# Exploring a nanobody interface with an ArnR1-like protein

The target was an ArnR1-like winged helix-turn-helix domain-containing protein from Nitrososphaerota.

Target sequence: MGYRSREEIFASILDVTGSGAGITRSKIMFGSYLTYAQVVEYSKILIQRGLLEYDPINRTYKTTPGGFTFIQLQNELSQMIKIQDPKTI

Starting nanobody, numbered sequentially along the chain: EVQLVESGGGLVQPGGSLRLSCAASGGTSSYFVMGWFRQAPGKEREFVAAILSLLGSTAYADSVKGRFTISADNSKNTAYLQMNSLKPEDTAVYYCAKGRPSGGADWGQGTLVTVSS

Structure prediction before any mutation:
Amino acid sequence: MGYRSREEIFASILDVTGSGAGITRSKIMFGSYLTYAQVVEYSKILIQRGLLEYDPINRTYKTTPGGFTFIQLQNELSQMIKIQDPKTI
Amino acid sequence: EVQLVESGGGLVQPGGSLRLSCAASGGTSSYFVMGWFRQAPGKEREFVAAILSLLGSTAYADSVKGRFTISADNSKNTAYLQMNSLKPEDTAVYYCAKGRPSGGADWGQGTLVTVSS
């Protein structure tokens, strides 16, 4: 796996946790290519920022409306940077 | 429809500074992606800097890193470009761009920056 910025990792987590019901920590680890420690650290940040929710009863994660907004904005940033690709055909 | 208004351009000596502003209206989102591009006469438009106002992530072209700083004010739907240590090669029309949810960007009409002795 190549380098990913912190914001790209956040978007990846939020994509996984927004993909359906029953999103566990293990699904995040597999889907975002993260260790257990990384998922614990990043999920805390995302929850503190209001982008992610945790259900302690079911031990599952869910992307909030703010989290979906972050995913879209990260995609917009990525697209904007690419507008000036010097290899444009 | 989103309208973008750039301001702050002008004539400045090499080594000087300018601050560009880009104010967006007509949108409903409180968070945004905005950026600055520039186009010198006879050249293609090139990326300068961009900011994601949620979390404050930034990106810069290599030619401006360390000299230019992009920032955002969510309450005013405005992005700012602080341009320091300006060089003649920074002379261009600077365009503000705002990302669209559907893809692509909305563009401002441009503001001229001239760096000359």

All structures and binding outcomes described here were predicted by computation, and none was measured.

## Variant 1: p.Ser57Tyr and p.Ala59Val

Two replacements in the nanobody's CDR2, p.Ser57Tyr and p.Ala59Val, made the modelled interaction stronger than that of the starting design. Ser57 had hydrogen-bonded to target Glu7. Tyrosine gave up that bond but stayed against Glu7 and also reached target Leu77, while Val59 kept alanine's contact with target Ile81. Extra nonpolar surface probably outweighed the lost bond, although neither replacement could be credited separately. Both were carried forward.

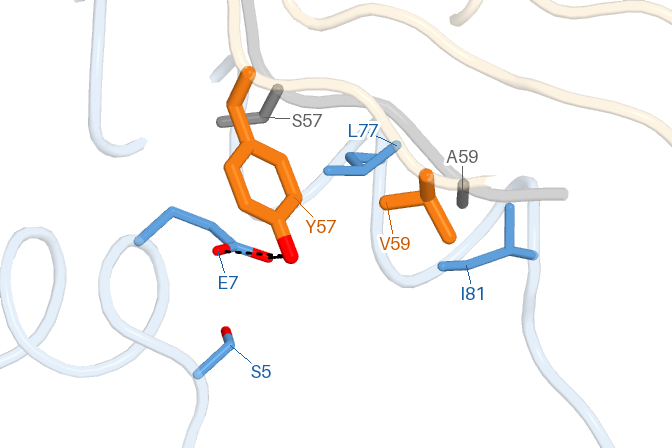
Replacements p.Ser57Tyr and p.Ala59Val, with old side chains in gray, new ones in orange, and target Glu7, Leu77 and Ile81 in blue. Throughout, dashed lines are the polar contacts of just the one model drawn; the text follows the consensus of the predictions, so the two can differ.

## Variant 2: p.Leu52His and p.Leu55Gln

With p.Leu52His and p.Leu55Gln in CDR2, the modelled interaction became far weaker than in the best design so far. Binder Leu52 had rested on target Phe70, Leu73, Gln74 and Leu77, and binder Leu55 on target Phe10, Arg49, Leu51 and Phe70. The variant could not be placed reliably, plausibly because more polar side chains suited this largely hydrophobic surface poorly. Both leucines stayed.

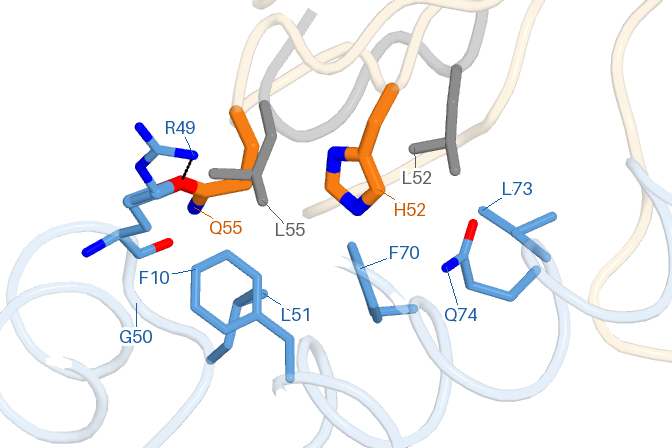
Replacements p.Leu52His and p.Leu55Gln with target Phe10, Arg49, Leu51, Phe70, Leu73 and Gln74.

## Variant 3: p.Tyr57Asp and p.Gly103Phe

Pairing p.Tyr57Asp with p.Gly103Phe in CDR3 weakened the modelled interaction greatly, and the pair was dropped. Aspartate removed the ring lying against target Glu7 and Leu77 and risked repelling that glutamate. Phenylalanine added bulk where glycine had only grazed target Gln79. No dependable binding geometry emerged, and either change could have been responsible.

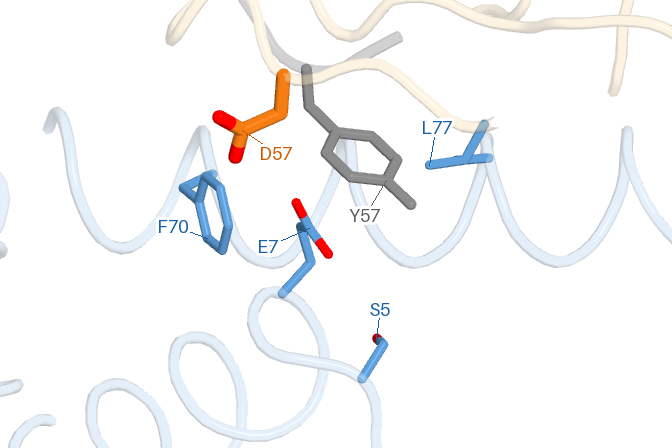
Replacement p.Tyr57Asp with target Glu7, Phe70 and Leu77.

## Variant 4: p.Val59Ile and p.Ala97Tyr

The variant carrying p.Val59Ile and p.Ala97Tyr had a much weaker modelled interaction and was set aside. Binder Val59 had sat against target Ile81, whereas Ala97, at the base of CDR3, had scarcely reached target Met80. Isoleucine added one carbon and tyrosine a whole ring, so crowding was a possibility, but the predicted complex was too uncertain to show it.

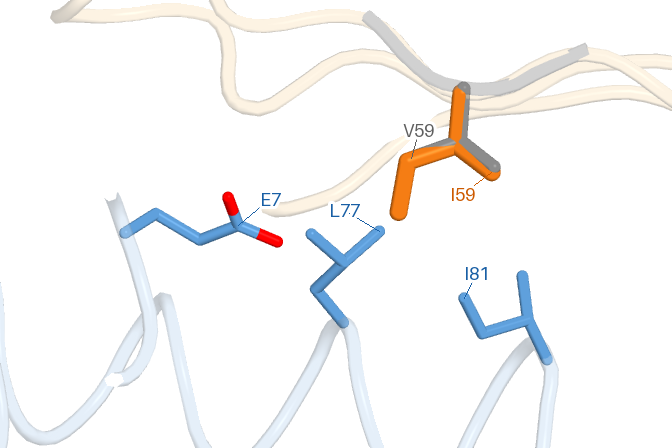
Replacement p.Val59Ile, superimposed on the earlier design's pose, with target Glu7, Leu77 and Ile81.

## Variant 5: p.Tyr31Ile and p.Pro101Thr

Combining p.Tyr31Ile in CDR1 with p.Pro101Thr in CDR3 left the modelled interaction far weaker. Tyr31 had only brushed target Leu73, while Pro101 had lain against target Gln72 and made a backbone hydrogen bond to it. The two beta-branched residues may have altered the loops' shapes, though no trustworthy placement was available to check. Neither was kept.

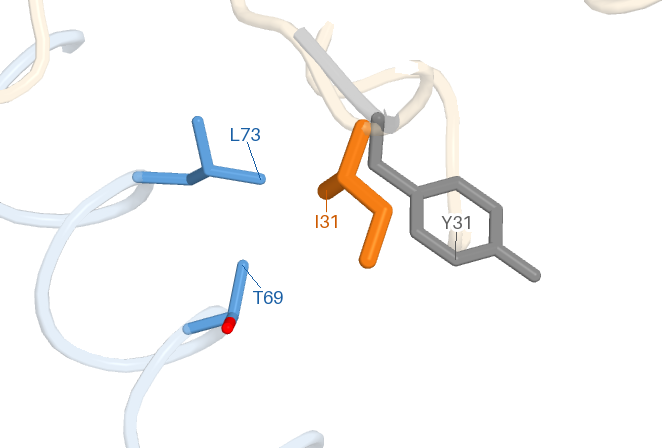
Replacement p.Tyr31Ile with target Thr69 and Leu73.

## Variant 6: p.Lys98Ile

On its own, p.Lys98Ile in CDR3 sharply weakened the modelled interaction. The lysine had made only marginal contact with target Met80, yet with isoleucine the nanobody found no convincing position on the target. The contacts did not explain so large an effect; a role in supporting the loop was one possibility. Lys98 was retained.

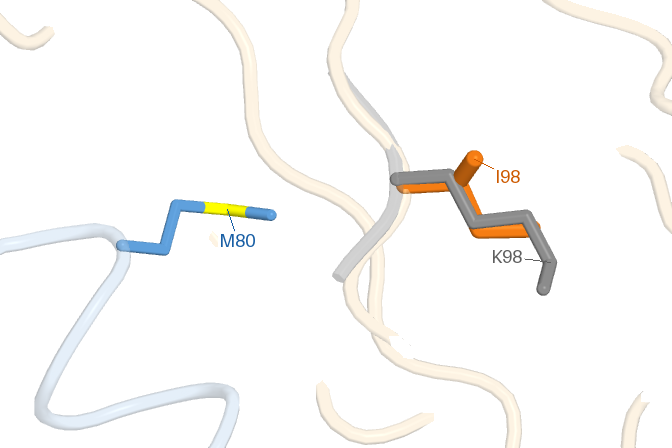
Replacement p.Lys98Ile, overlaid on the earlier design's pose, with target Met80.

## Variant 7: p.Tyr57Lys

The single replacement p.Tyr57Lys made the modelled interaction much weaker. Lysine might have been expected to pair with target Glu7, but no reliable complex was predicted. Tyrosine had leaned on both Glu7 and Leu77 of the target, and a flexible, charged chain was apparently a poor substitute for its broad ring. Tyr57 stayed.

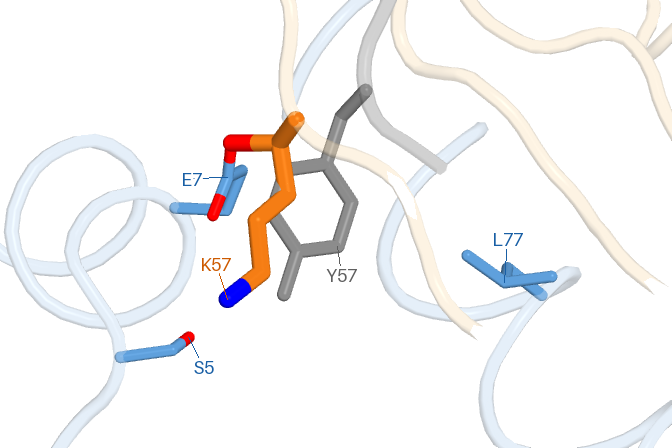
Replacement p.Tyr57Lys with target Ser5, Glu7 and Leu77.

## Variant 8: p.Tyr57Thr and p.Lys98Gly

When p.Tyr57Thr came with p.Lys98Gly, the modelled interaction was again far weaker, and both were discarded. Threonine offered less surface to target Glu7 and Leu77, and glycine may have loosened CDR3 near target Met80, though the new contacts could not be read with confidence. Both positions had already proved sensitive individually, so the loss could not be assigned to one.

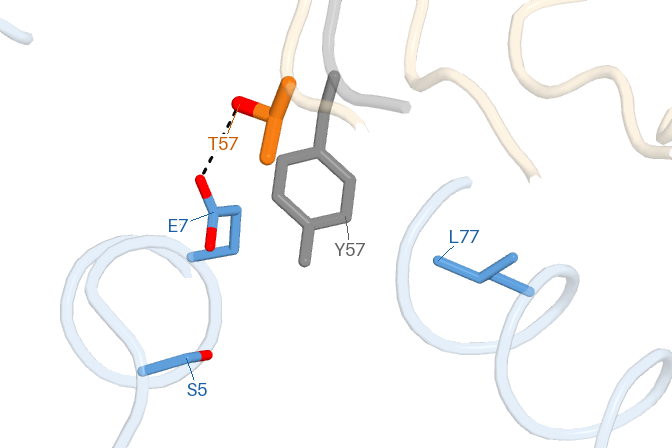
Replacement p.Tyr57Thr with target Ser5, Glu7 and Leu77.

## Variant 9: p.Pro101Ser

In CDR3, p.Pro101Ser strengthened the modelled interaction and became part of the best design so far. Serine remained against target Gln72, as proline had, but the backbone hydrogen bond now went to target Glu76 instead of Gln72. Replacing proline freed a backbone NH and relaxed the chain, which may have let the loop meet these polar residues of the target helix more comfortably.

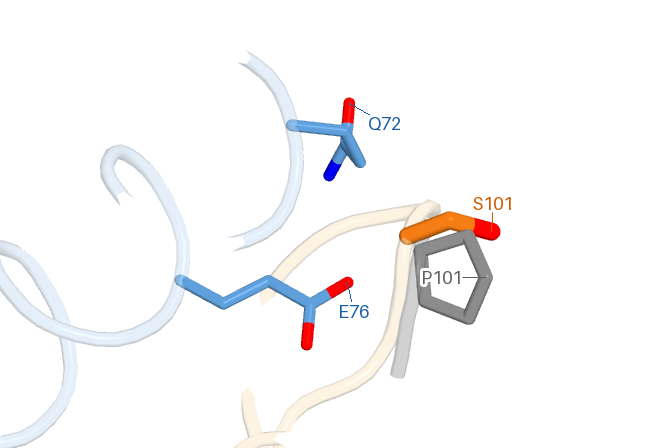
Replacement p.Pro101Ser with target Gln72 and Glu76.

## Variant 10: p.Leu52Asn and p.Tyr57Ser

Together, p.Leu52Asn and p.Tyr57Ser gave a weaker modelled interaction and were not adopted. Asn52 still met target Phe70 and Leu73 and hydrogen-bonded to Gln74, but lost leucine's contact with Leu77. Binder Tyr57 had by now settled against target Glu7, Phe10 and Phe70, of which serine reached only Glu7.

Elsewhere, binder Leu54 picked up target Leu51 and Thr69, while binder Ser101 no longer rested against target Gln72. The new contacts apparently did not repay the lost hydrophobic packing.

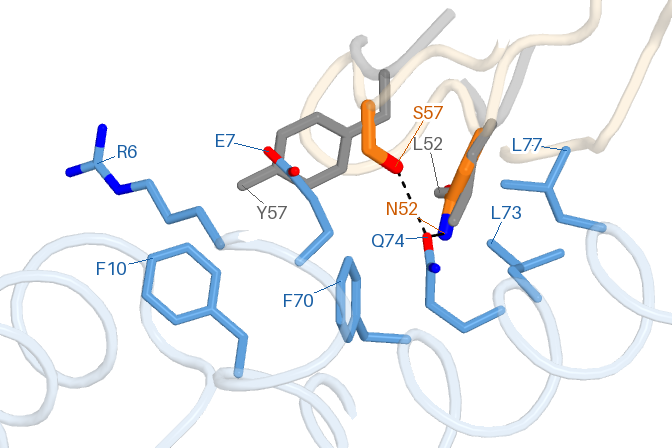
Replacements p.Leu52Asn and p.Tyr57Ser with target Glu7, Phe10, Phe70, Leu73, Gln74 and Leu77.

## Variant 11: p.Val59Asp

After p.Val59Asp, the modelled interaction was far weaker. In the best design so far, the valine had nestled against target Leu77 and Ile81; with aspartate, no credible arrangement was found. The likely reason was the cost of stripping water from a carboxylate beside aliphatic side chains that offered it no polar partner. Valine was kept.

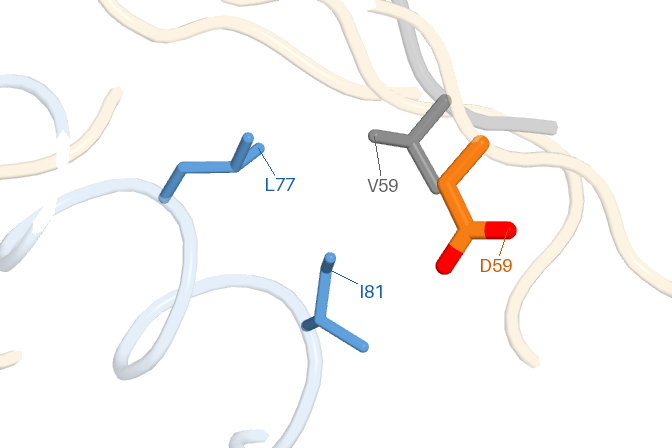
Replacement p.Val59Asp with target Leu77 and Ile81.

## Variant 12: p.Tyr31Phe and p.Ala97Pro

Introducing p.Tyr31Phe and p.Ala97Pro caused a large weakening of the modelled interaction, so neither went forward. The original residues had made only glancing contact with target Leu73 and Met80, respectively, and the variant's placement was uncertain, so contacts explained little. Proline could have distorted the strand entering CDR3, but an effect of losing the tyrosine hydroxyl could not be excluded.

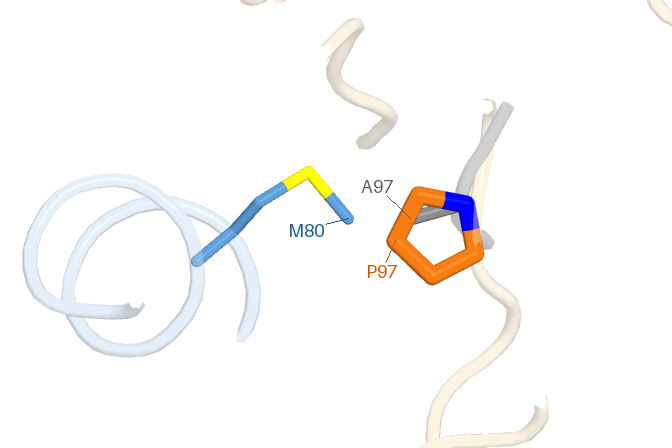
Replacement p.Ala97Pro, mapped onto the earlier design's pose, with target Met80.

## Variant 13: p.Gly104Leu and p.Ala105Phe

The adjacent CDR3 replacements p.Gly104Leu and p.Ala105Phe produced a stronger modelled interaction, and both joined the best design so far. Where Ala105 had hardly reached target Ile83, phenylalanine spread across target Gln79, Met80 and Ile83, at the end of a helix and the loop beyond it. Gly104 had skimmed target Gln79, and Leu104 made no consistent target contact. The ring's new packing was the more obvious explanation, although leucine might have helped by shaping the loop.

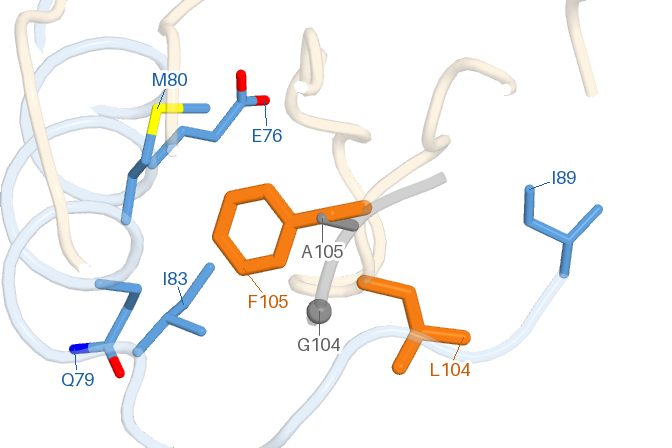
Replacements p.Gly104Leu and p.Ala105Phe with target Glu76, Gln79, Met80 and Ile83.

## Variant 14: p.Tyr57Glu

With p.Tyr57Glu alone, the modelled interaction became weaker. The tyrosine at this stage lay against target Arg6, Glu7, Phe10 and Phe70. Glutamate instead touched target Glu7 and Leu77, bringing two negative charges close together, and binder Ser101 lost a backbone hydrogen bond it had been making to target Gln72. Repulsion probably contributed, but since lysine had also fared badly, loss of the ring was the explanation common to both. Tyrosine remained.

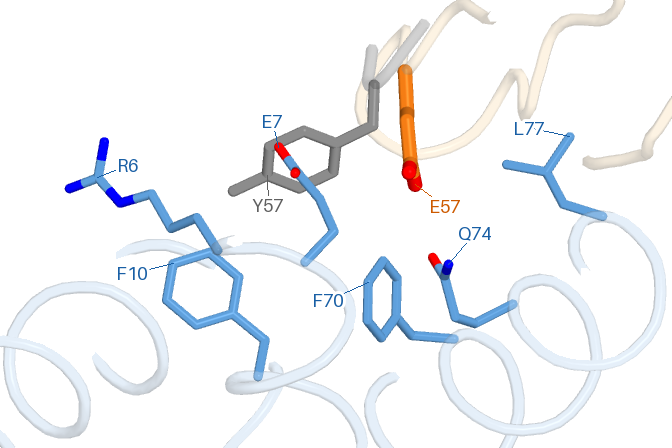
Replacement p.Tyr57Glu with target Arg6, Glu7, Phe10, Phe70 and Leu77.

## Variant 15: p.Ser101Thr and p.Phe105Tyr

The pair p.Ser101Thr and p.Phe105Tyr weakened the modelled interaction and was left behind. Ser101 had rested on target Gln72, with backbone hydrogen bonds to both Gln72 and Glu76, whereas threonine merely brushed Glu76. Tyr105 preserved the packing against target Gln79, Met80 and Ile83 and added hydrogen bonds to the target backbone at Glu76 and Met80. The contacts therefore pointed toward threonine as the liability, though it was never tested alone.

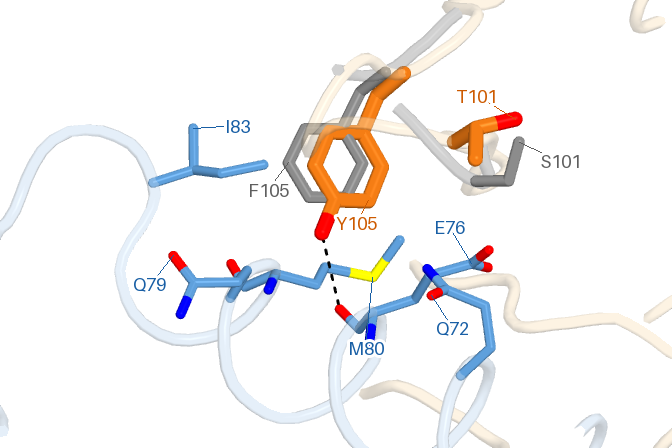
Replacements p.Ser101Thr and p.Phe105Tyr with target Gln72, Glu76, Gln79, Met80 and Ile83.

## Variant 16: p.Phe105Leu

Replacement p.Phe105Leu left the modelled interaction essentially unchanged. Leucine held on to target Met80 and Ile83 but not Gln79, and binder Trp107 lost its contact with target Ile83. This suggested that covering Met80 and Ile83 with a hydrophobic side chain mattered more than aromaticity at position 105. With no clear gain, the best design so far kept phenylalanine.

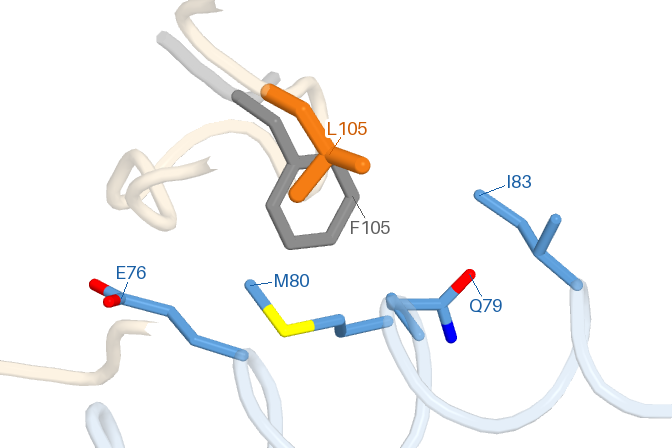
Replacement p.Phe105Leu with target Gln79, Met80 and Ile83.

## Variant 17: p.Leu54Ser

Back in CDR2, p.Leu54Ser made the modelled interaction far weaker and was rejected. Leucine had covered target Phe70 and Leu73, the same residues that binder Leu52 helped to shield. The serine variant had no well-defined place on the target, probably because a small polar side chain left part of this hydrophobic patch bare.

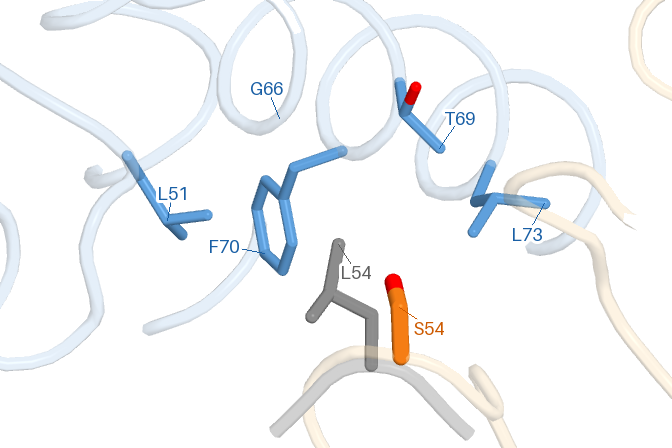
Replacement p.Leu54Ser, superimposed on the earlier design's pose, with target Leu51, Thr69, Phe70 and Leu73.

## Variant 18: p.Leu54Ile and p.Phe105Trp

With p.Leu54Ile and p.Phe105Trp, the modelled interaction weakened greatly, and neither was retained. Ile54 kept target Phe70 but traded Leu73 for Leu51, while Trp105 met the same target residues as phenylalanine. Binder Ser101 lost its backbone hydrogen bonds to target Gln72 and Glu76, and binder Trp107 came away from target Ile83. Either the bulkier ring or the differently branched side chain could have shifted the fit enough to disturb those other contacts.

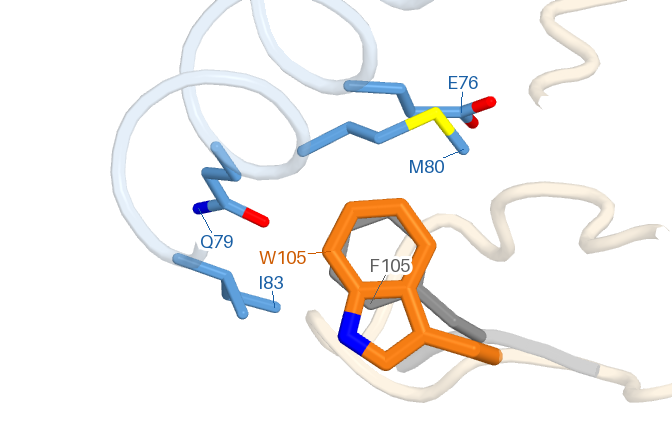
Replacement p.Phe105Trp with target Glu76, Gln79, Met80 and Ile83.

## The resulting design

The best design overall was variant 13, carrying p.Ser57Tyr, p.Ala59Val, p.Pro101Ser, p.Gly104Leu and p.Ala105Phe. Its modelled interaction was far stronger than that of the starting nanobody, and its interface was predicted with moderate confidence.

Final sequence: EVQLVESGGGLVQPGGSLRLSCAASGGTSSYFVMGWFRQAPGKEREFVAAILSLLGYTVYADSVKGRFTISADNSKNTAYLQMNSLKPEDTAVYYCAKGRSSGLFDWGQGTLVTVSS

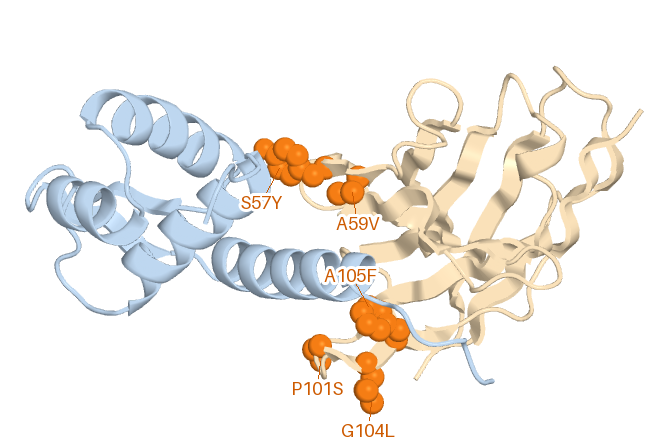
The whole final complex, with the target in pale blue, the binder in pale orange and side chains that differ from the start as orange spheres.

## What the predictions favored

The predictions favored hydrophobic cover along the target's helical face from Phe70 to Ile81. In the binder's CDR2, that meant leucines at 52, 54 and 55 around target Phe70, tyrosine at 57 beside target Glu7 and Phe10, and valine at 59 against target Leu77 and Ile81. Binder Val33, Phe37, Phe47 and Trp107 added packing but were never varied.

In CDR3, they favored serine at 101, with backbone hydrogen bonds to target Gln72 and Glu76, and phenylalanine or leucine at 105 over target Met80 and Ile83.

Single replacements in the binder argued against either charge at 57, aspartate at 59, serine at 54 and isoleucine at 98. Polar residues at 52 and 55, tyrosine or proline at 97, threonine at 101 and tryptophan at 105 were disfavored less certainly, having appeared only in pairs. Overall, the predictions favored preserving nonpolar packing over trading it for a side-chain hydrogen bond or a possible salt bridge.